Nanobody substitutions against dTDP-4-dehydrorhamnose 3,5-epimerase

The site on this bacterial dTDP-4-dehydrorhamnose 3,5-epimerase poses a mixed chemical problem. A binder must accommodate a run of glutamates, a short helix bearing both charges and an exposed glycine, and a partly hydrophobic tail. The binding described here has no experimental measurement behind it, as both structures and outcomes are computed.

Target sequence: MNVRKTAIEGVLVFEPKVYPDVRGRFYEGWRANAYQEAGILDAFVQDNLSISKKNVLRGLHVHHRQGQMVSIIEGQVLDVVVDVRPHSPTFRQHLCFELSSDTPQQIYMPPGYAHGFYVRSEQAILHYKATRYYDPSEEEGIAWNDPTLAIAWPTGAPILSERDQGFLPLNA

Starting nanobody: QVQLQESGGGLVQAGGSLRLSCVASGRPLSDLNNVWFRQAPGKERKFVAAIRDDQTGYAESVKGRFTISRDNAKNTVHLQMNSLKPEDTAVYYCHSQPIRGNAQYWGKGTQVTVSS

The two are predicted to dock like this:
Amino acid sequence: MNVRKTAIEGVLVFEPKVYPDVRGRFYEGWRANAYQEAGILDAFVQDNLSISKKNVLRGLHVHHRQGQMVSIIEGQVLDVVVDVRPHSPTFRQHLCFELSSDTPQQIYMPPGYAHGFYVRSEQAILHYKATRYYDPSEEEGIAWNDPTLAIAWPTGAPILSERDQGFLPLNA
Amino acid sequence: QVQLQESGGGLVQAGGSLRLSCVASGRPLSDLNNVWFRQAPGKERKFVAAIRDDQTGYAESVKGRFTISRDNAKNTVHLQMNSLKPEDTAVYYCHSQPIRGNAQYWGKGTQVTVSS
Repeated sequence: MNVRKTAIEGVLVFEPKVYPDVRGRFYEGWRANAYQEAGILDAFVQDNLSISKKNVLRGLHVHHRQGQMVSIIEGQVLDVVVDVRPHSPTFRQHLCFELSSDTPQQIYMPPGYAHGFYVRSEQAILHYKATRYYDPSEEEGIAWNDPTLAIAWPTGAPILSERDQGFLPLNA
Repeated sequence: QVQLQESGGGLVQAGGSLRLSCVASGRPLSDLNNVWFRQAPGKERKFVAAIRDDQTGYAESVKGRFTISRDNAKNTVHLQMNSLKPEDTAVYYCHSQPIRGNAQYWGKGTQVTVSS
């Protein structure tokens, strides 16, 4: 398990070792001590799956009390994490990750960061591990196309839920 | 719960104007993102405009022609529609969602028909 820090404090990347052979490949999908040793001390209590078709964009969503570990089981997505903490030295900065089921990565974000993704493949299956049970009263939205964030999405016309379309930009 | 009631739809000639209103009850609109959607016959429901406090957002197809506004004292959201085109013909829905949470509230819609 390789562990990397990113330019945004608290956002970590985990890269499991992949073992290929003539049948395909094998890797550990979850290894609790690797995350604990990297400083993630909260237990993960809820697993979620999203199954999305091509051109879908989900986000941006902020969970104020829930940390998340995001990985891809099937397909290819552009995954985005935004620092929306008002007093952070990286406030309004974002990271883009090309997540592919061919090259497994696990992205950890603490509570209070914004997250979204865009589906490049015909289908994508994302797996989320959460440190607290989902509580809608703690979830907030930010417009996917916020001009200040200037996220370079592959299209200007993704498929969004009606809820996600109703989000407004982060404060100027 | 929040209840939303649209009004102000009707038939108008191309180049004309209409003003839609959406009155909310049960909760102040100032606590919500307030949104107009529209649905043309046989099409998916599409975003038109949104407002929260002093922030607004518009679909590219309506920028410069439509203006969303809010009257907090009357708990009402308005959509001023100018320079109307036949392609603006649709049922217009008032939509509200909390800043935090996943609740979504919808009005019953009001028909706008733009004749050529």

Residues are numbered sequentially along each chain, not by an antibody scheme. Every substitution is made in the template, the best binder so far, which stays unchanged unless a trial is carried forward.

Trial 1. V35P replaces a CDR1 valine that packs against target Gly166. Predicted binding goes down sharply. Proline still meets Gly166, but binder Gln97 loses that contact and binder Ile99 leaves target Glu140, despite gains elsewhere. Proline lacks a backbone NH and may distort the strand supporting this face.

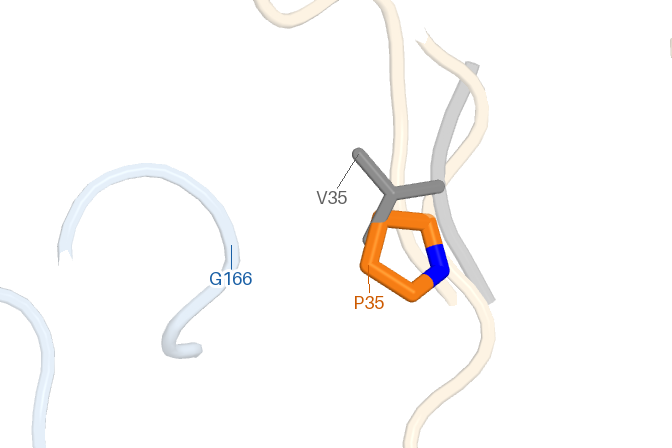
V35P beside target Gly166, with the old side chain gray, the new one orange and target residues blue. These views use one predicted model apiece and draw its polar contacts as dashes; only those that persist from model to model count as bonds in the text.

Trial 2. N33I/R52K/Q55R alters three binder positions: Asn33 hydrogen-bonds to the backbone of target Gly166, Arg52 rests on target Leu168, and Gln55 grazes the target's tail. Modelled binding is greatly diminished. No reliable pose emerges, and the blame cannot be assigned to any one substitution.

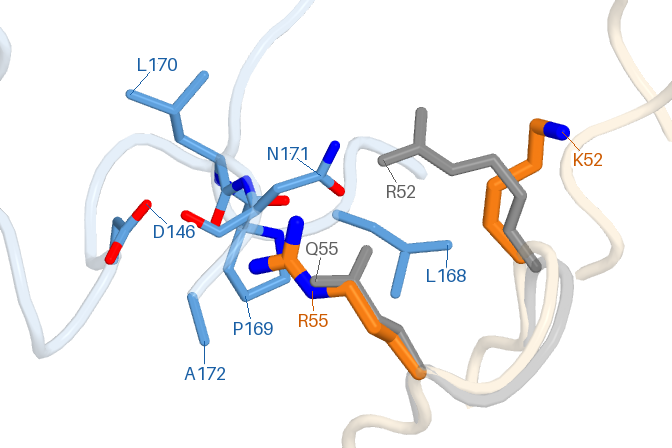
Q55R and R52K, overlaid on the template's pose, near target Leu168 to Ala172.

Trial 3. Q104D changes a CDR3 glutamine lying against target Arg163. Afterward, the predicted affinity is much lower, and the complex cannot be placed with confidence. Aspartate might seem a natural partner for arginine, but it is shorter than glutamine and may be repelled by nearby target Glu162.

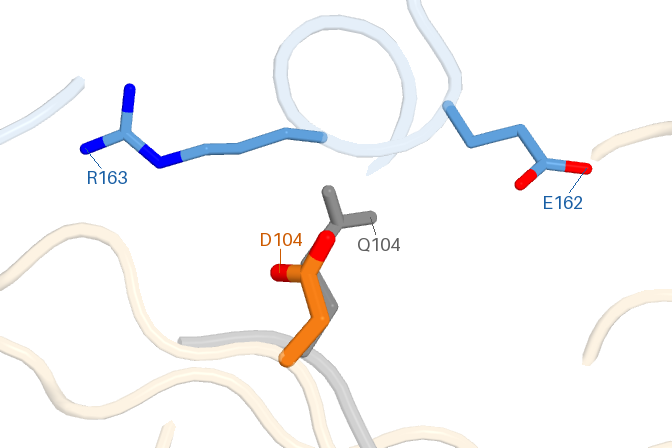
Q104D with target Glu162 and Arg163.

Trial 4. T56F enlarges a CDR2 threonine that only brushes target Leu168. Once it is made, the binder is expected to grip about as tightly as the template does. The ring merely skims target Leu168 and Pro169, probably burying too little surface to matter.

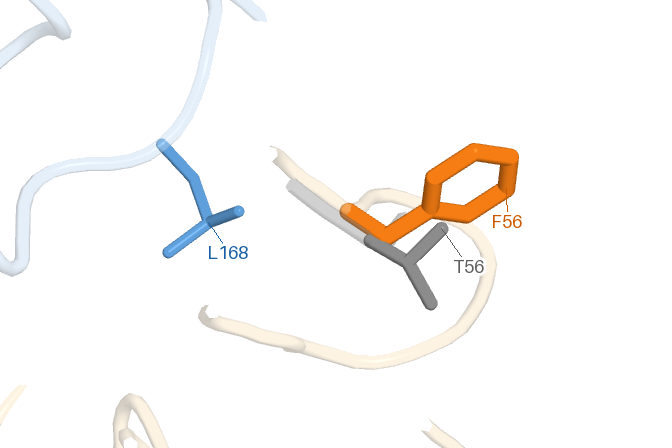
T56F near target Leu168.

Trial 5. N33S shortens the CDR1 asparagine that bonds to the backbone of target Gly166. Computed binding drops steeply. The hydrogen bond disappears, as does the packing of binder Gln97 on Gly166. Serine is polar but apparently lacks the reach of the amide.

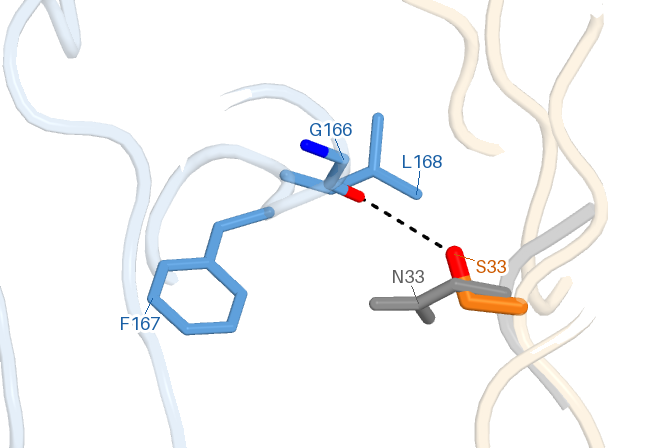
N33S with target Gly166, Phe167 and Leu168.

Trial 6. R100K is examined in CDR3, where arginine hydrogen-bonds to target His64, packs on His64, Ser137 and Glu139, and forms salt bridges with Glu138 and Glu140. Predicted binding is severely weakened. Lysine retains only the Ser137 contact. Charge alone seems insufficient, since the broad guanidinium group can engage several partners in a way that a single amine cannot.

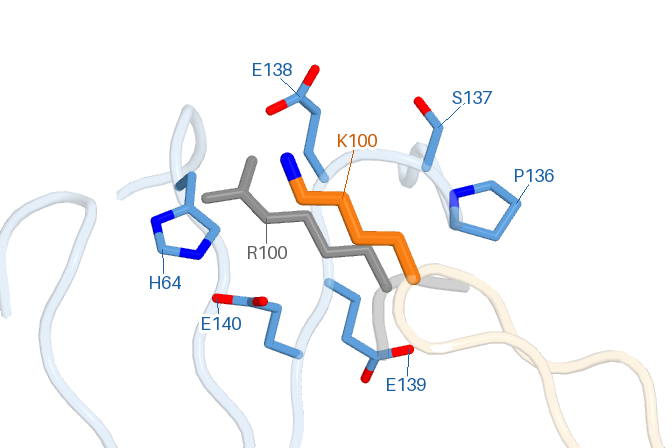
R100K with target His64 and Pro136 to Glu140.

Trial 7. R52Q/R100Q/G101R replaces binder Arg52 on target Leu168, binder Arg100 among the target's glutamates, and binder Gly101, whose backbone bonds to target Pro136, Glu139 and Arg163. The modelled affinity is far lower, with no dependable pose. Losing the Arg100 network or crowding the glycine's position could each be responsible, but the effects are not separated here.

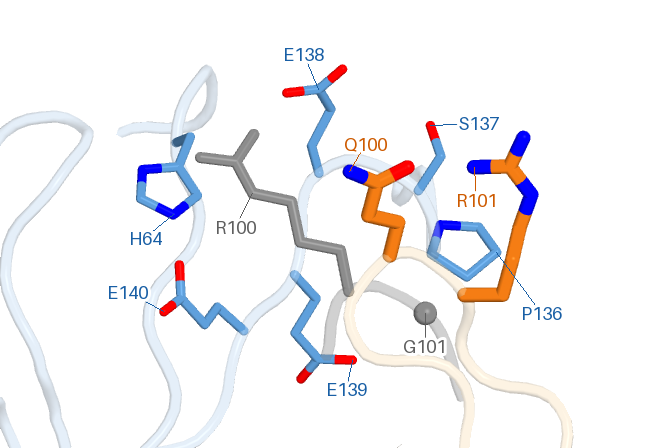
R100Q and G101R, overlaid on the template's pose, with target His64 and Pro136 to Glu140.

Trial 8. R52D reverses the charge of the CDR2 arginine resting on target Leu168. The binder is predicted to grip far more loosely than the template, and its placement becomes uncertain. Aspartate probably offers the leucine too little hydrocarbon while adding negative charge near an acidic surface.

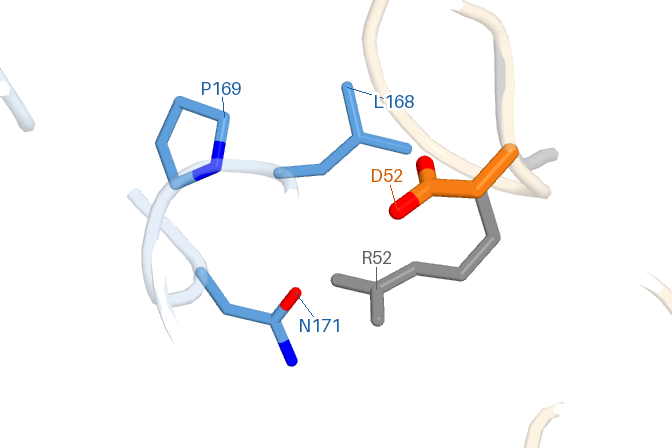
R52D, overlaid on the template's pose, near target Leu168, Pro169 and Asn171.

Trial 9. G57A adds a methyl group to a CDR2 glycine at the fringe of target Leu168. Predicted binding goes up, and G57A is carried forward. The contact remains marginal and does not explain the gain, although alanine may steady the local backbone.

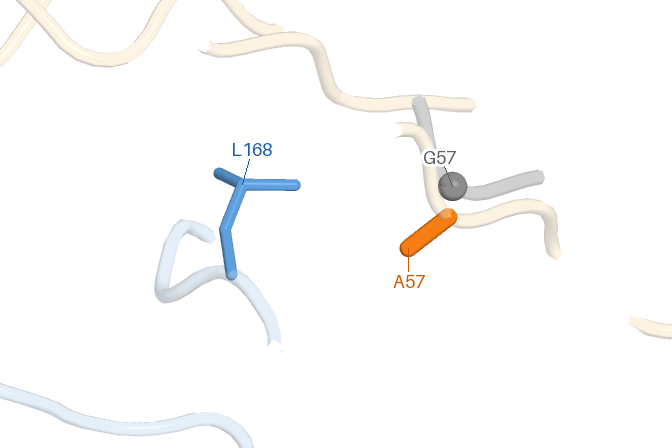
G57A near target Leu168.

Trial 10. N33G/T56F/I99L changes binder Asn33, which bonds to target Gly166 and now also packs on Leu168; Thr56, which skims the target's tail; and Ile99, which lies on target Glu140. Computed binding is strongly diminished. Leucine keeps the Glu140 contact, but neither Gly33 nor Phe56 touches the target steadily. By analogy with N33S, the missing amide is the likeliest cause, though it is not isolated.

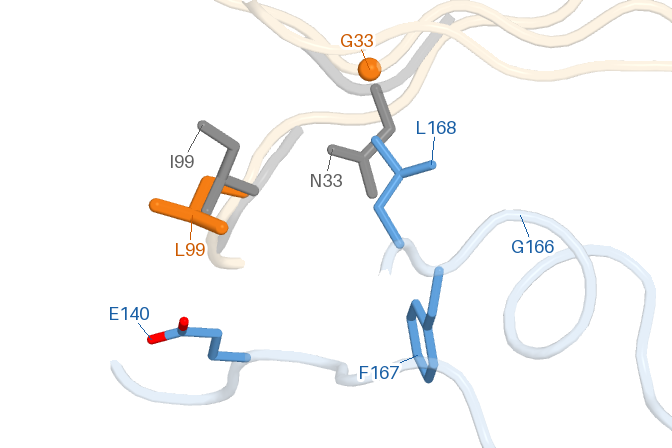
I99L and N33G with target Glu140 and Gly166 to Leu168.

Trial 11. Q55R replaces a CDR2 glutamine that, in this template, packs on target Pro169 and hydrogen-bonds to Asn171. The predicted affinity is higher, so Q55R joins the template. Arginine lies along target Leu168, Asn171 and Ala172 and bonds to the backbone of Pro169 and Leu170. Fuller coverage of the tail plausibly helps, suggesting that the loss in trial 2 came from the accompanying substitutions.

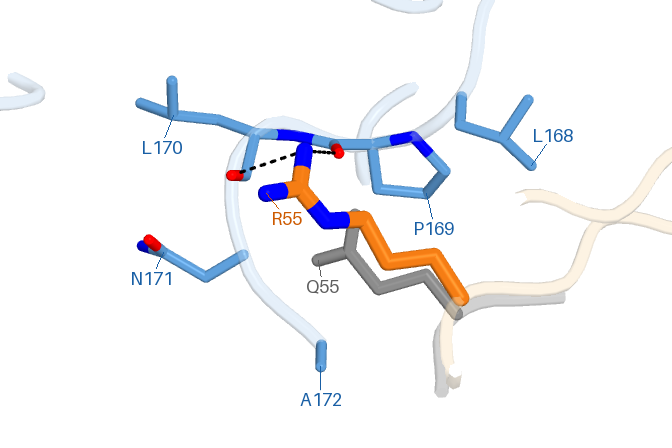
Q55R along target Leu168 to Ala172.

Trial 12. N33I is tried alone, replacing the amide that bonds to target Gly166 and leans on Leu168. The binder is expected to grip more loosely than the template does. Isoleucine scarcely reaches either residue, and binder Val35 and Gln97 also lose Gly166. Like serine and glycine, it fails to make the backbone hydrogen bond, which appears to seat the neighbouring residues.

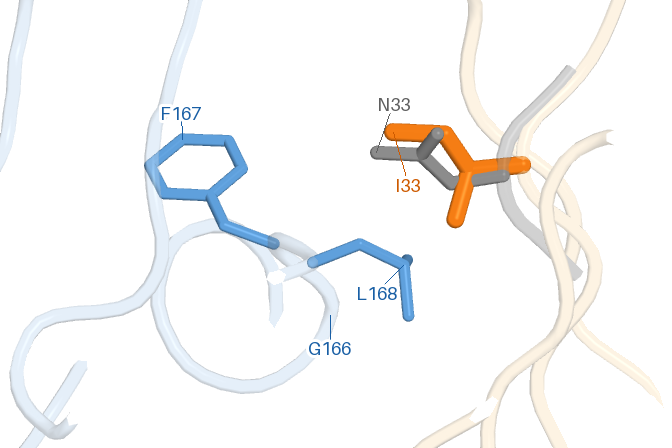
N33I with target Gly166, Phe167 and Leu168.

Trial 13. R55Y exchanges the arginine lying along the target's tail, from Leu168 to Ala172, for an aromatic residue. Modelled binding falls a long way. Tyrosine touches only target Asn171, giving up both the Leu168 packing and the backbone bonds, while binder Val35 loses target Gly166. The rigid ring probably fits the tail poorly.

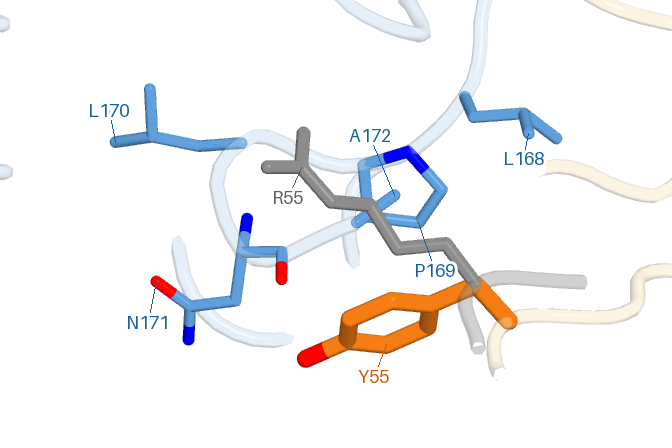
R55Y along target Leu168 to Ala172.

Trial 14. N102R is examined at a CDR3 asparagine that bonds to target Tyr134 and packs on Pro136 and Arg163. Predicted binding is essentially unaffected, and the template keeps asparagine. Arginine preserves those contacts and adds a salt bridge to target Glu139. However, it sits near the like charge of target Arg163, and binder Gly101 loses its backbone bond to Glu139, so gains and costs may cancel.

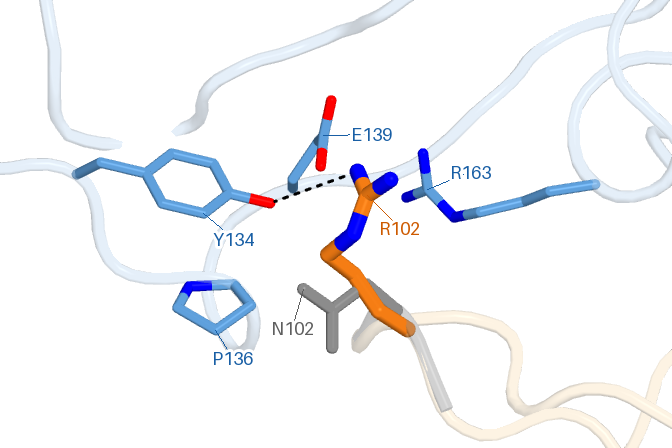
N102R with target Tyr134, Pro136, Glu139 and Arg163.

Trial 15. Q97D replaces the CDR3 glutamine that bonds to the backbone of target Arg163 and packs on Arg163 and Gly166. The computed affinity is much lower, and no trustworthy pose is found. Aspartate is shorter and cannot donate a hydrogen bond, so it likely presents an unpaired charge to the helix's carbonyls.

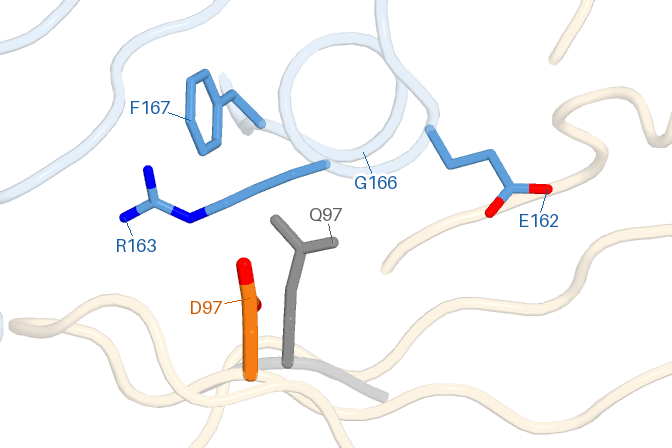
Q97D with target Glu162, Arg163, Gly166 and Phe167.

Trial 16. L29I/T56F/A103Q changes binder Leu29 and Ala103, neither in steady contact with the target, and Thr56, which grazes target Leu168 and Pro169. The binder is predicted to grip more tightly than the template, and all three are carried forward. Their contacts are essentially unchanged and leave the gain unexplained. T56F alone was neutral in an earlier template, and no single substitution can be credited.

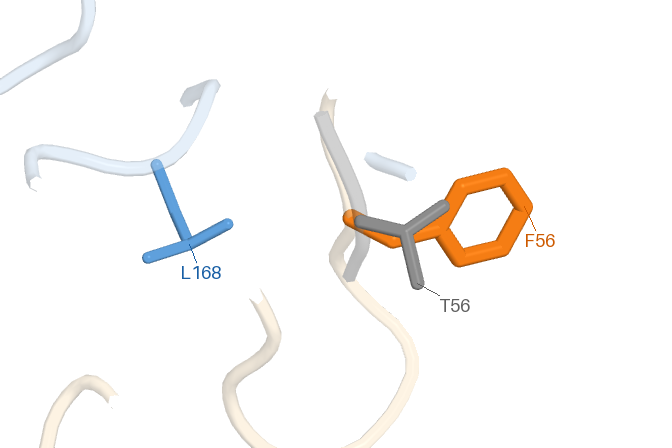
T56F near target Leu168.

Trial 17. Q97D is made in the updated template, where glutamine still bonds to the backbone of target Arg163 and packs on Arg163 and Gly166. Predicted binding again goes down sharply, with no convincing pose. The repeat supports a local need for the amide that changes elsewhere do not offset.

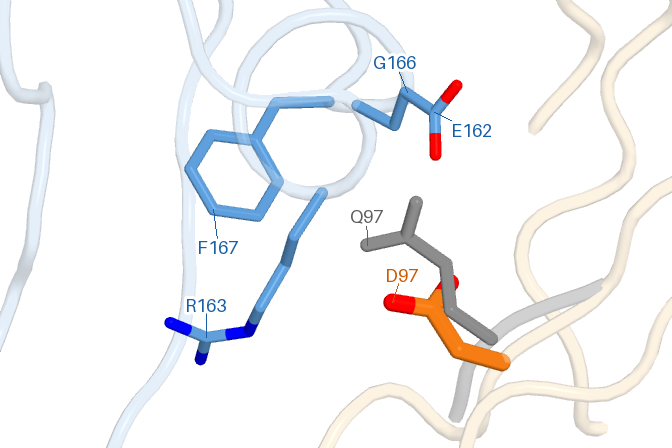
Q97D, overlaid on the template's pose, with target Glu162, Arg163, Gly166 and Phe167.

Trial 18. R55I is examined where arginine now packs on target Leu168 and Leu170 and bonds to the backbone of Pro169 and Leu170. Modelled binding is about the same, and arginine stays. Isoleucine makes neither bond but packs on target Leu168, Pro169 and Asn171. Arginine and isoleucine both reach Leu168, whereas glutamine and tyrosine do not, so that packing may matter more than charge.

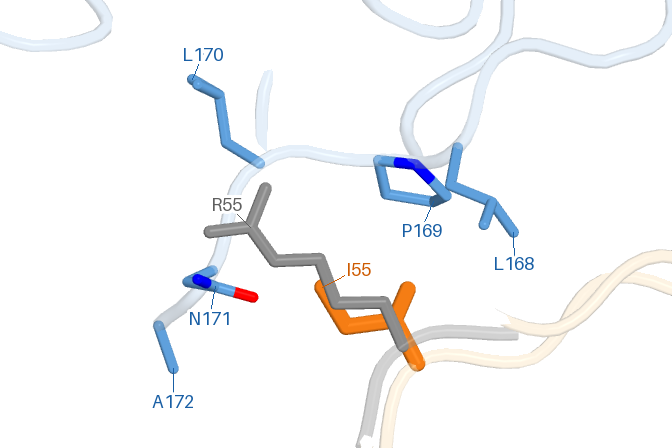
R55I along target Leu168 to Ala172.

The best design overall comes from trial 16 and carries L29I/Q55R/T56F/G57A/A103Q. It is predicted to bind far better than the starting nanobody, with a confidently modelled interface.

Final sequence: QVQLQESGGGLVQAGGSLRLSCVASGRPISDLNNVWFRQAPGKERKFVAAIRDDRFAYAESVKGRFTISRDNAKNTVHLQMNSLKPEDTAVYYCHSQPIRGNQQYWGKGTQVTVSS

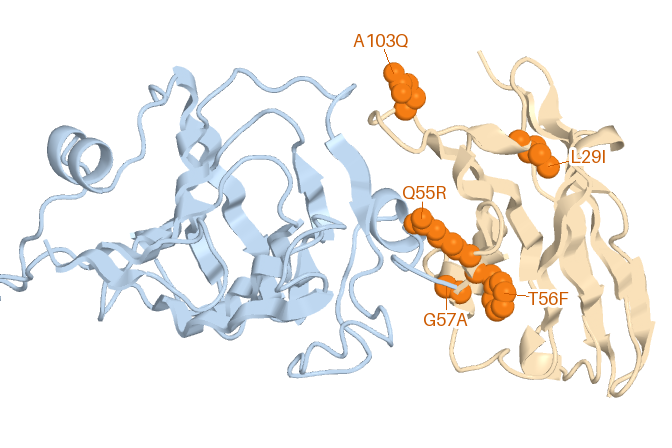
The final complex, with the target pale blue, the binder pale orange and the side chains that differ from the start as orange spheres.

For this target, the predictions favor amides at binder positions 33 and 97, bonded to the backbone of target Gly166 and Arg163, with valine at binder position 35 against Gly166. They favor binder Arg100 facing target His64 and Glu140, followed by Gly101 with its backbone hydrogen bonds. Binder framework residues Phe37, Arg45, Phe47 and Trp106 cover target Glu162 and Gln165, although their importance is untested.

At the target's tail, the predictions favor packing on Leu168, through binder Arg52 and either arginine or isoleucine at position 55, with alanine nearby at 57. Binder positions 56 and 102 tolerate phenylalanine and arginine, respectively, without a clear benefit of their own. The substitutions to avoid are aspartate at 52, 97 or 104, proline at 35, tyrosine at 55, lysine at 100, and small or hydrophobic replacements for Asn33.